A minibinder against a Rotaria lipocalin-family protein

An arginine stood at one end of a greasy helix, a positive charge beside a run of methionine, leucine and isoleucine side chains. That helix and two neighboring loops formed most of the binding site on the target, a lipocalin/cytosolic fatty-acid binding domain-containing protein from Rotaria.

Target sequence: MASSNTIESLIGTWDHVRSENLDDFLKEVGVPMLIRMMATRSNPRVVISEKDGVWTIRTETALKTQTSTFTPGVEFTDTTPGGQQVQTLIVFENGTWIQKITDTKVKETVVKRFVNDEGLQQVEMTCGPAKACRWFKRAN

Starting binder, 66 residues: SLEELLRRLDEVEATIERAGINPELYKKIVSMVRKFLRAPSISYEDKEELLRTLEKYVREDIRAAQ

Predicted starting complex, target first:
């Protein structure tokens, strides 16, 4: 849910803590099983930065590094975990990063990111009936 | 050992090539699995489980193509 922290509190480097229901979410999105096995056993590092209104999120895993660059409110082409390119929109509301896949050829997917009251980055992911959550701690 | 797991992966890759199944898909999968096996942060148990699962899926795909 939305938090009292500003959106700028997401800026920085974050290490994975735990996930819930990640496989169910990835399955609903259509990620192949072998890729889901690798994803659920990996502990990604997420790096979020901003310069002049342009935001970058880099997800680093043992397998690859994926980088997305966007301006809030402006649709852009992003790449799913399965490698499919999709139109995506990210907006910021009340300290929460709200990301929606706007491409009509894929199931509607919503990703929300915010810094929770414990100081963790909380990532809530929804696709159809599948709901997952991931938590990240700020890297020291 | 990591050497044993990498040897098994090489044998799976050779099997895929001989069977000619889904070459573009399996080329990507083998590349990703090789990186996963080489990652020091991932336990041997998880590496072995992934490789065993890949071996199973290749066998099933070959059988389905017959």
């Amino acid at each position: 849910m939305a938090s009292s922290n500003t959106i700028e509190s997401l800026i920085g480097t974050w290490d994975h803590v735990r996930s819930e229901n990640l496989d169910d979410f990835l399955k609903e999105v259509g990620v192949p099983m072998l890729i889901r096995m690798m994803a659920t056993r990996s502990n990604p590092r997420v790096v979020i930065s901003e310069k002049d209104g342009v935001w970058t999120i880099r997800t680093e895993t043992a397998l690859k590094t994926q980088t997305s660059t966007f301006t809030p409110g402006v649709e852009f082409t992003d790449t799913t975990p399965g490698g499919q390119q999709v139109q995506t929109l990210i907006v910021f509301e009340n300290g929460t990063w709200i990301q929606k896949i706007t491409d009509t050829k894929v199931k509607e997917t919503v990703v929300k990111r915010f810094v929770n009251d414990e100081g963790l980055q909380q990532v809530e992911m929804t696709c159809g009936p599948a709901k997952a959550c991931r938590w990240f701690k700020r890297a020291n | 050992s990591l050497e044993e797991l990498l040897r098994r992966l090489d044998e799976v890759e050779a099997t895929i090539e001989r069977a000619g199944i889904n070459p573009e898909l399996y080329k990507k999968i083998v590349s990703m699995v090789r990186k996963f096996l080489r990652a020091p942060s991932i336990s041997y148990e998880d590496k072995e489980e992934l490789l065993r699962t890949l071996e199973k899926y290749v066998r099933e795909d070959i059988r389905a193509a017959q």

Every structure and outcome here was computed, with a prediction rather than an assay behind each verdict.

At the start, the binder's second helix laid I29, M32, V33, K35 and F36 against the target's L34, I35, M38 and L63. Its third helix covered the target's M33, L34, M37 and M38, and reached that arginine, R41, with D46 and E49. Each variant was made from the baseline, meaning the best design so far, and compared with it. All mutations were in the binder.

The first mutation was D to E at position 46, where the aspartate formed a salt bridge with the target's R41. Should the binder carry it, the prediction ran, its affinity would fall. The variant could not be placed reliably on the target. Glutamate keeps the charge but is one carbon longer, so reach may have mattered. D46 stayed.

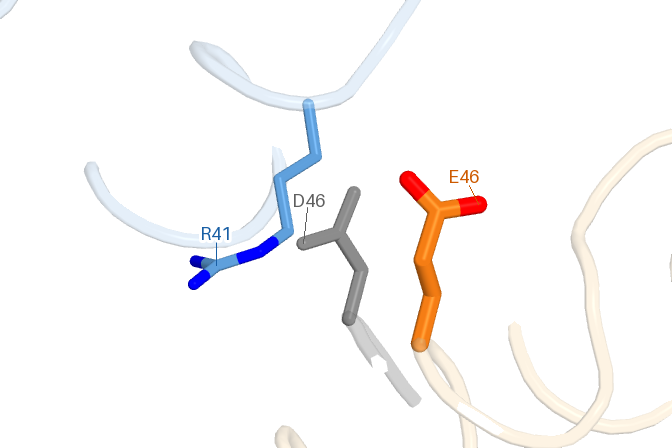
D to E at position 46 beside the target's R41, with the old side chain gray, the new one orange and the target's residues blue. Dashes in these pictures mark polar contacts in a single prediction; the text counts only contacts that most of the models share.

Next came F to Y at position 36, in the second helix, where the ring rested on the target's M38 and L63. The computed verdict was detrimental, and no dependable binding arrangement emerged. Tyrosine adds only a hydroxyl, which may have been too polar or too bulky for those greasy neighbors. The baseline kept F36.

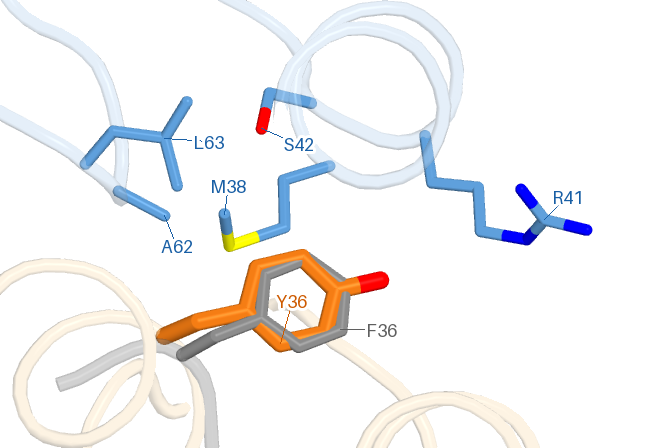
F to Y at position 36, with the target's M38, R41, S42, A62 and L63.

Consider K to Y at position 28, a second-helix lysine with no lasting contact on the target. Relative to the baseline, predicted affinity was greatly raised, and Y28 was carried forward. The tyrosine only grazed the target's I35 and K64, which seemed little for so large a gain. Removing a positive charge near the target's K64 may have counted for more than adding a ring.

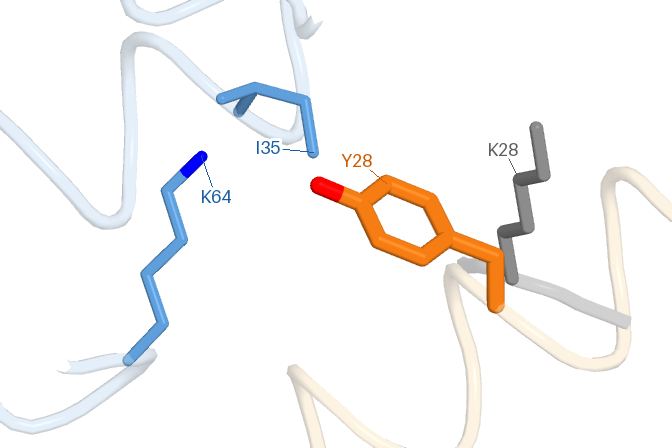
K to Y at position 28, with the target's I35 and K64.

Another variant paired Y to F at position 44 with D to E at position 46. In the third helix, Y44 had no regular partner on the target, while D46 bridged to its R41. This binder was predicted to underperform the baseline and was dropped. F44 found no partner either, and E46 lay against R41 without a salt bridge. The glutamate was the likelier cause, having already hurt on its own.

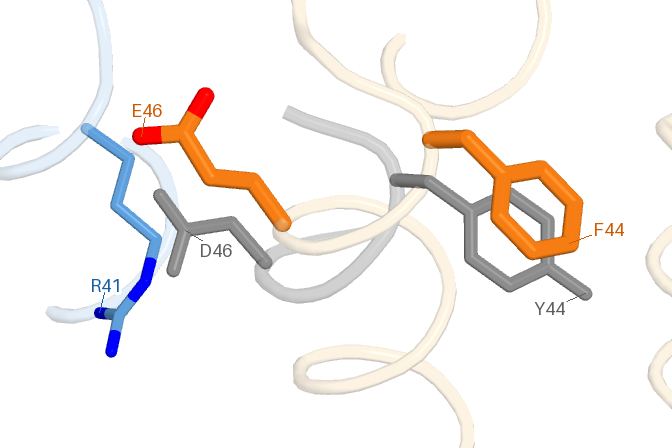
D to E at position 46 and Y to F at position 44, with the target's R41.

Two third-helix neighbors then changed together, E to I at position 49 and L to K at position 50. E49 had touched the target's M37 and formed a salt bridge with its R41, and L50 had leaned on its M37 and M38. According to the model, the pair sharply decreased binding, and neither was kept. No trustworthy complex was obtained. Losing an acid beside the arginine or pushing a charge against the methionines could each have been costly.

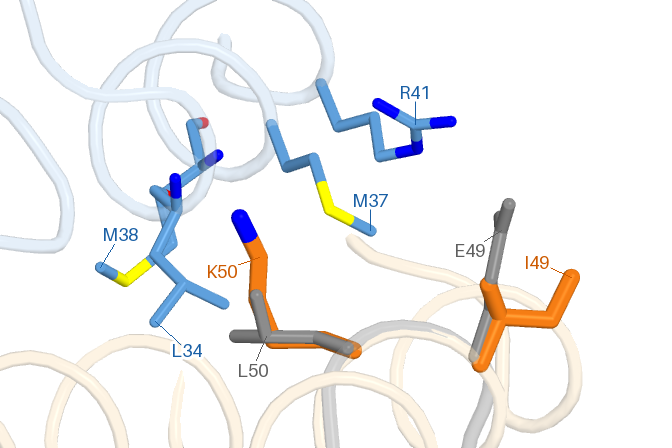
E to I at position 49 and L to K at position 50, laid onto the earlier design's pose, with the target's L34, M37, M38 and R41.

L to V at position 50 altered the same leucine, over the target's M37 and M38. Predicted engagement of the target intensified, and V50 joined the baseline. Valine still touched both methionines, while the binder's M32 lost contact with the target's M38. A smaller nonpolar side chain may have let the helices settle more comfortably, though the contacts did not show why.

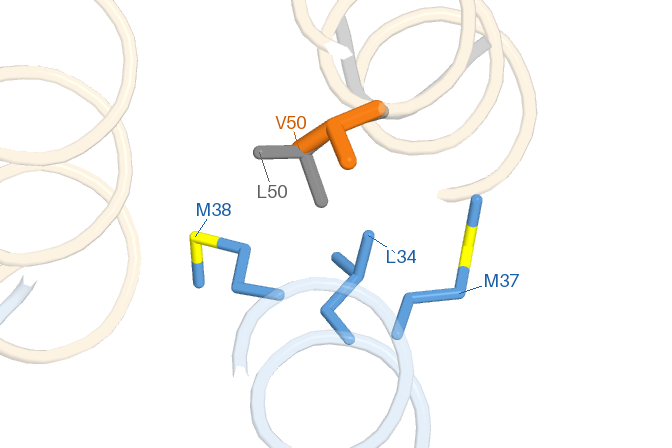
L to V at position 50, with the target's L34, M37 and M38.

F to W at position 36 came with D to K at position 46. F36 now touched the target's M38, R41 and L63, and D46 held its salt bridge to R41. With both mutations, affinity was expected to fall steeply, so the baseline stood. Tryptophan kept those neighbors and added the target's S42 and A62, and the binder's L25 reached the target's P32, but K46 scarcely met R41. Charge repulsion, an oversized ring or both could have outweighed the added contacts.

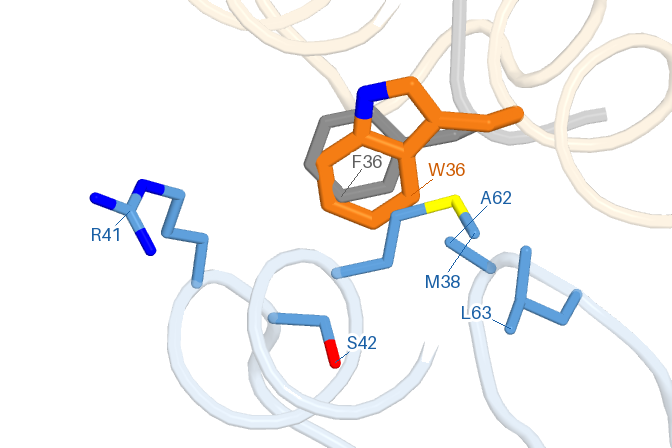
F to W at position 36, with the target's M38, R41, S42, A62 and L63.

F to I at position 36 put a branched side chain in place of the ring that lay on the target's M38, R41 and L63. The modelled verdict was severely detrimental, and F36 remained. The binder adopted a different pose, with I36 against the target's M37. Being hydrophobic was apparently not enough here, and the flat ring may have helped seat the binder.

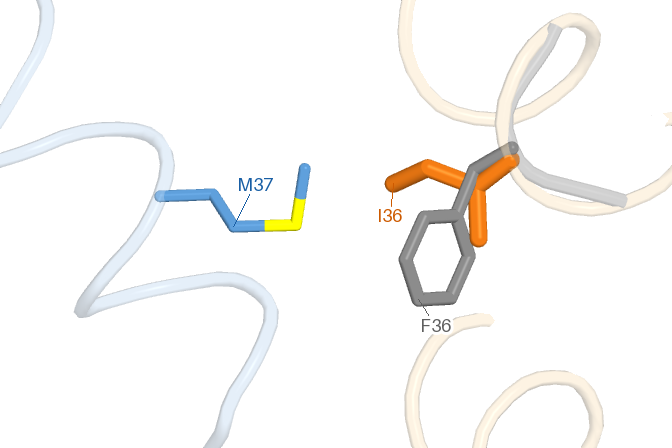
F to I at position 36, with the old binder laid onto the new pose and the target's M37 drawn.

Take Y to Q at position 57, farther along the third helix, where tyrosine pressed on the target's M33 and L34. Predicted affinity was raised, and Q57 entered the baseline. Glutamine merely brushed the same residues, so added contact could not explain the gain. Perhaps this edge of the interface suited a flexible polar group that could stay in water.

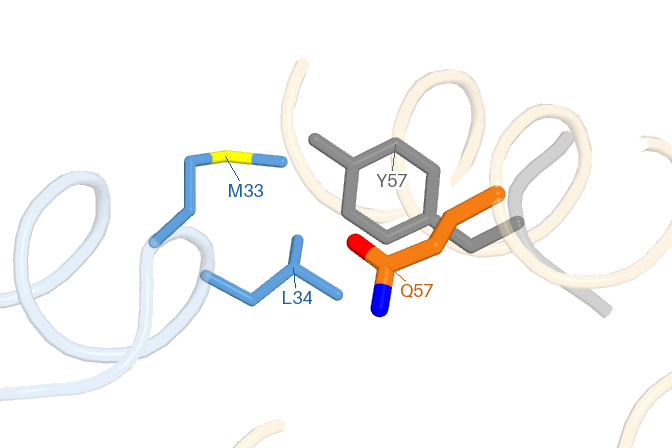
Y to Q at position 57, with the target's M33 and L34.

D to E at position 46 was then combined with Q to M at position 57. In this baseline D46 lay against the target's R41, and Q57 skimmed its M33 and L34. The variant underperformed the baseline in computed binding and was set aside. E46 stayed against R41, M57 settled onto M33 and L34, and the binder's V50 also reached L34. Given its history, the glutamate could account for the loss, leaving methionine's own effect unknown.

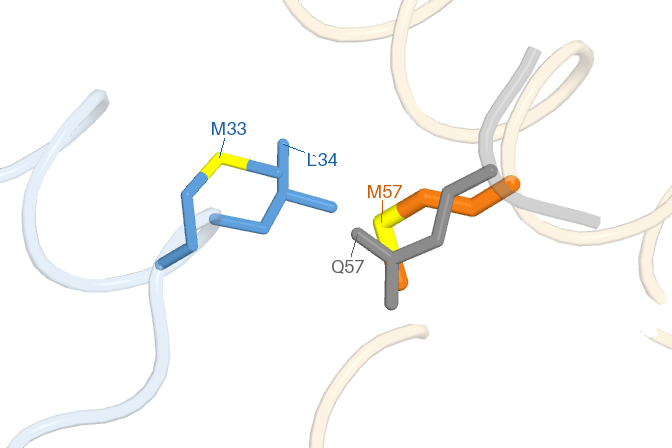
Q to M at position 57, with the target's M33 and L34.

One variant changed both contact helices, with K to N at position 35 and L to M at position 54. K35 had rested on the target's L63, and L54 on its L34. In the model, the pair increased binding, and both were carried forward. N35 stayed against L63 and hydrogen-bonded to its backbone, while M54 stayed on L34. The binder's Y28 gained a hydrogen bond to the target's K64 and contact with its G82, and the binder's I29 met the target's I35, although F36 let go of L63. The new backbone bond was a plausible contributor, but neither mutation was tested alone.

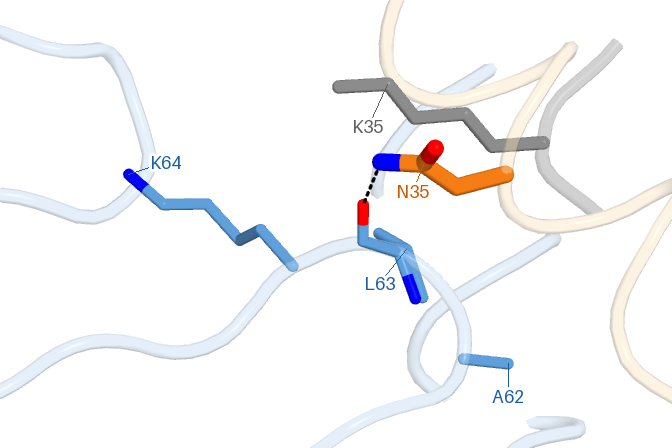
K to N at position 35, with the target's A62, L63 and K64.

F to Q at position 36 followed. By now F36 lay on the target's M38 and R41, with a backbone-to-backbone hydrogen bond to its A62. Modelled engagement waned sharply, and the mutation was discarded. Glutamine touched the target's M38 and L63. The binder's A39 and I42 came away from A62, while its L25 and M32 picked up the target's P32 and M38, respectively. A flexible amide probably could not replace the ring's broad nonpolar face.

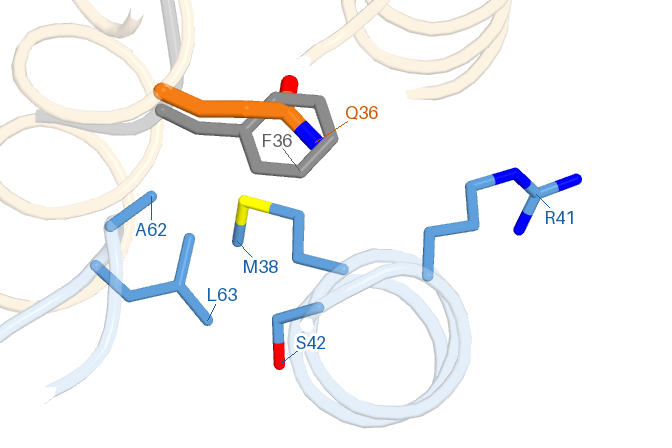
F to Q at position 36, with the target's M38, R41, S42, A62 and L63.

Y to N at position 28 replaced a tyrosine that now touched the target's I35, G82 and G83 and hydrogen-bonded to its K64 and the backbone of its P81. With asparagine there, affinity was predicted to hold about steady, and Y28 stayed. N28 hydrogen-bonded to the backbone of G82, and the binder's L25 met the target's P32. The tyrosine's contacts were apparently worth less than they looked.

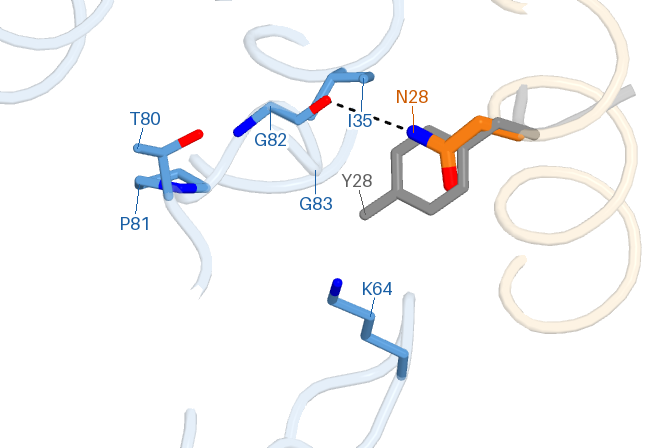
Y to N at position 28, with the target's I35, K64 and T80 through G83.

Y to L at position 28 offered a purely nonpolar substitute for the same ring, removing the hydroxyl near the target's K64 and P81. The computed verdict was inconsequential, and the baseline was unchanged. Leucine made only glancing contact with the target's I35, G82 and G83, while the binder's M32 regained the target's M38. Side-chain hydrogen bonds seemed dispensable here.

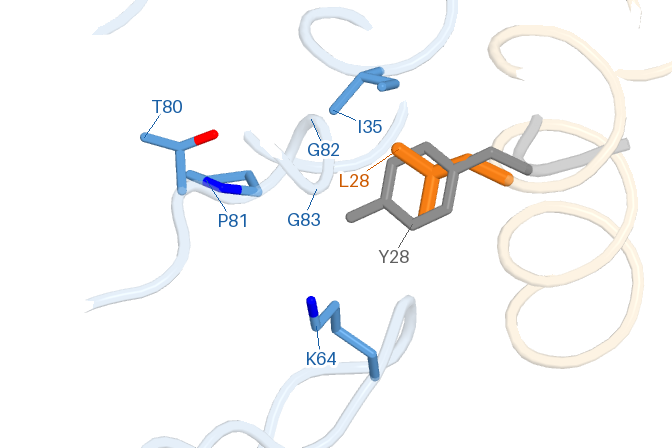
Y to L at position 28, with the target's I35, K64 and T80 through G83.

Consider also Y to I at position 28, a beta-branched residue where tyrosine spanned the target's I35, K64 and P81 through G83. Predicted affinity was neither appreciably raised nor lowered, so Y28 was retained. Isoleucine lightly touched I35 and G82. With such different side chains performing alike, the earlier gain was most simply read as the benefit of losing lysine.

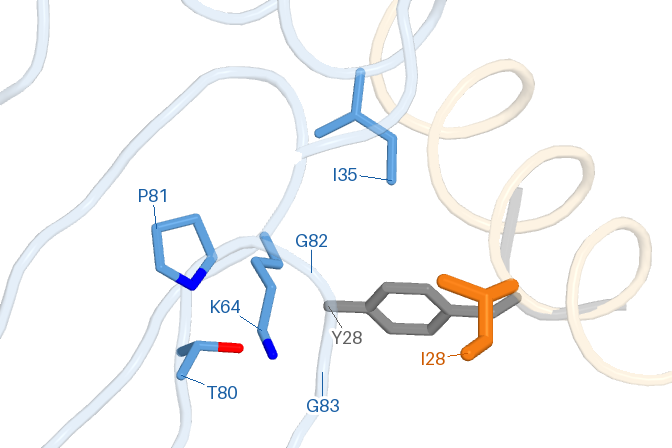
Y to I at position 28, with the target's I35, K64 and T80 through G83.

F to I at position 36 returned on the updated baseline, where F36 touched the target's M38 and R41 and shared a backbone hydrogen bond with its A62. This binder fell far short of the baseline in predicted binding and was not kept. I36 contacted the target's M38, A62 and L63, but lacked the R41 contact and the backbone bond. The binder's A39 lost A62, and its M32 gained M38. Again, the ring's shape appeared to matter.

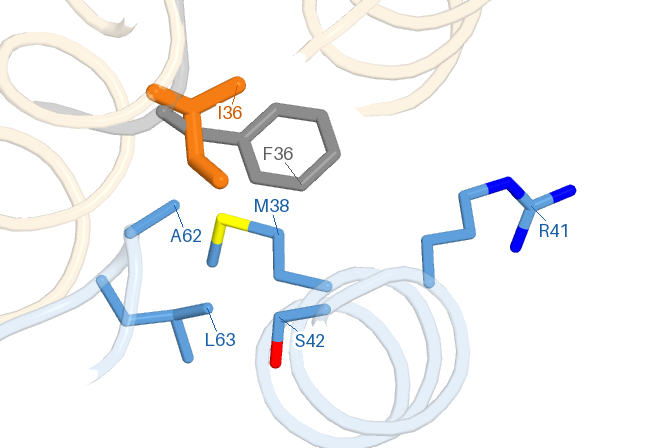
F to I at position 36, with the target's M38, R41, S42, A62 and L63.

N to Y at position 35 was paired with M to Y at position 54. N35 had touched the target's L63 and bonded to its backbone, and M54 had sat on the target's L34. The model indicated a large decrease in binding, and both were rejected. Y35 spread over the target's A62, L63 and K64 without that bond. Y54 remained on L34, but the binder's I29 lost hold of it. The missing bond or crowding by either ring might have been responsible.

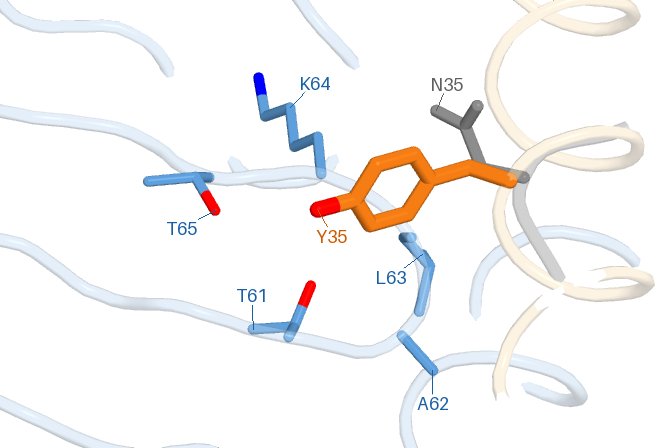
N to Y at position 35, with the target's T61 through T65.

M to I at position 54 changed only the methionine resting on the target's L34. Predicted engagement persisted essentially unchanged, and M54 stayed. Isoleucine touched the same leucine, suggesting that a medium-sized nonpolar side chain was sufficient.

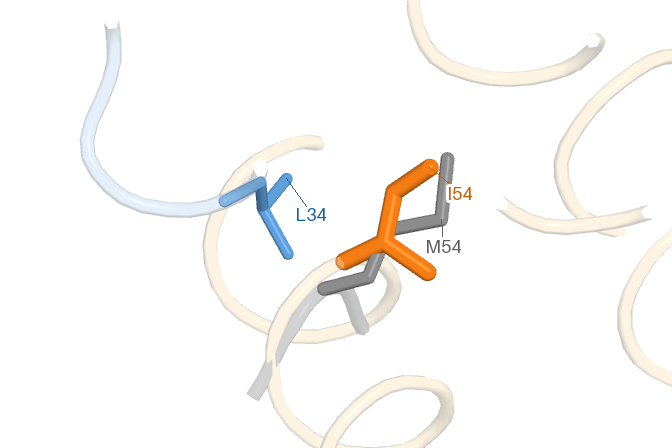
M to I at position 54, with the target's L34.

The best design overall carried K to Y at position 28, K to N at position 35, L to V at position 50, L to M at position 54 and Y to Q at position 57. It was predicted to bind far better than the start, and its interface was modelled with confidence.

Its sequence: SLEELLRRLDEVEATIERAGINPELYKYIVSMVRNFLRAPSISYEDKEEVLRTMEKQVREDIRAAQ

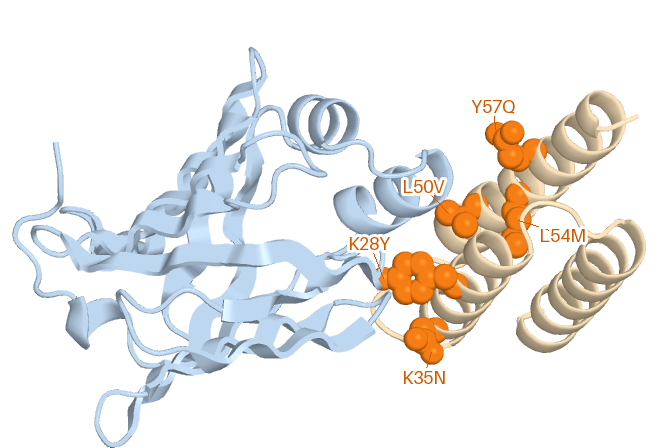
The whole final complex, with the target pale blue, the binder pale orange and the side chains that differ from the start as orange spheres.

For this target, the predictions favored a nonpolar binder face, with I29, M32, V33, V50 and M54, joined by T53, covering the target's helix from M33 to M38. They were most insistent on phenylalanine at binder position 36, against the target's M38 and R41, since every variant that replaced it lost ground. Beside R41 they favored acids, with aspartate preferred to glutamate at binder position 46. The binder's E49 supplied another salt bridge, though it was never changed alone.

Elsewhere on the binder, the predictions preferred valine to leucine at 50 and glutamine to tyrosine at 57, and accepted methionine or isoleucine at 54. Asparagine at 35, bonded to the target's backbone, was part of a favored pair. Position 28 tolerated everything tried except the original lysine. The combinations to avoid were isoleucine at 49 with lysine at 50, tryptophan at 36 with lysine at 46, and tyrosines at both 35 and 54. Throughout, the predictions seemed to reward suitable shape and charge more than extra contact.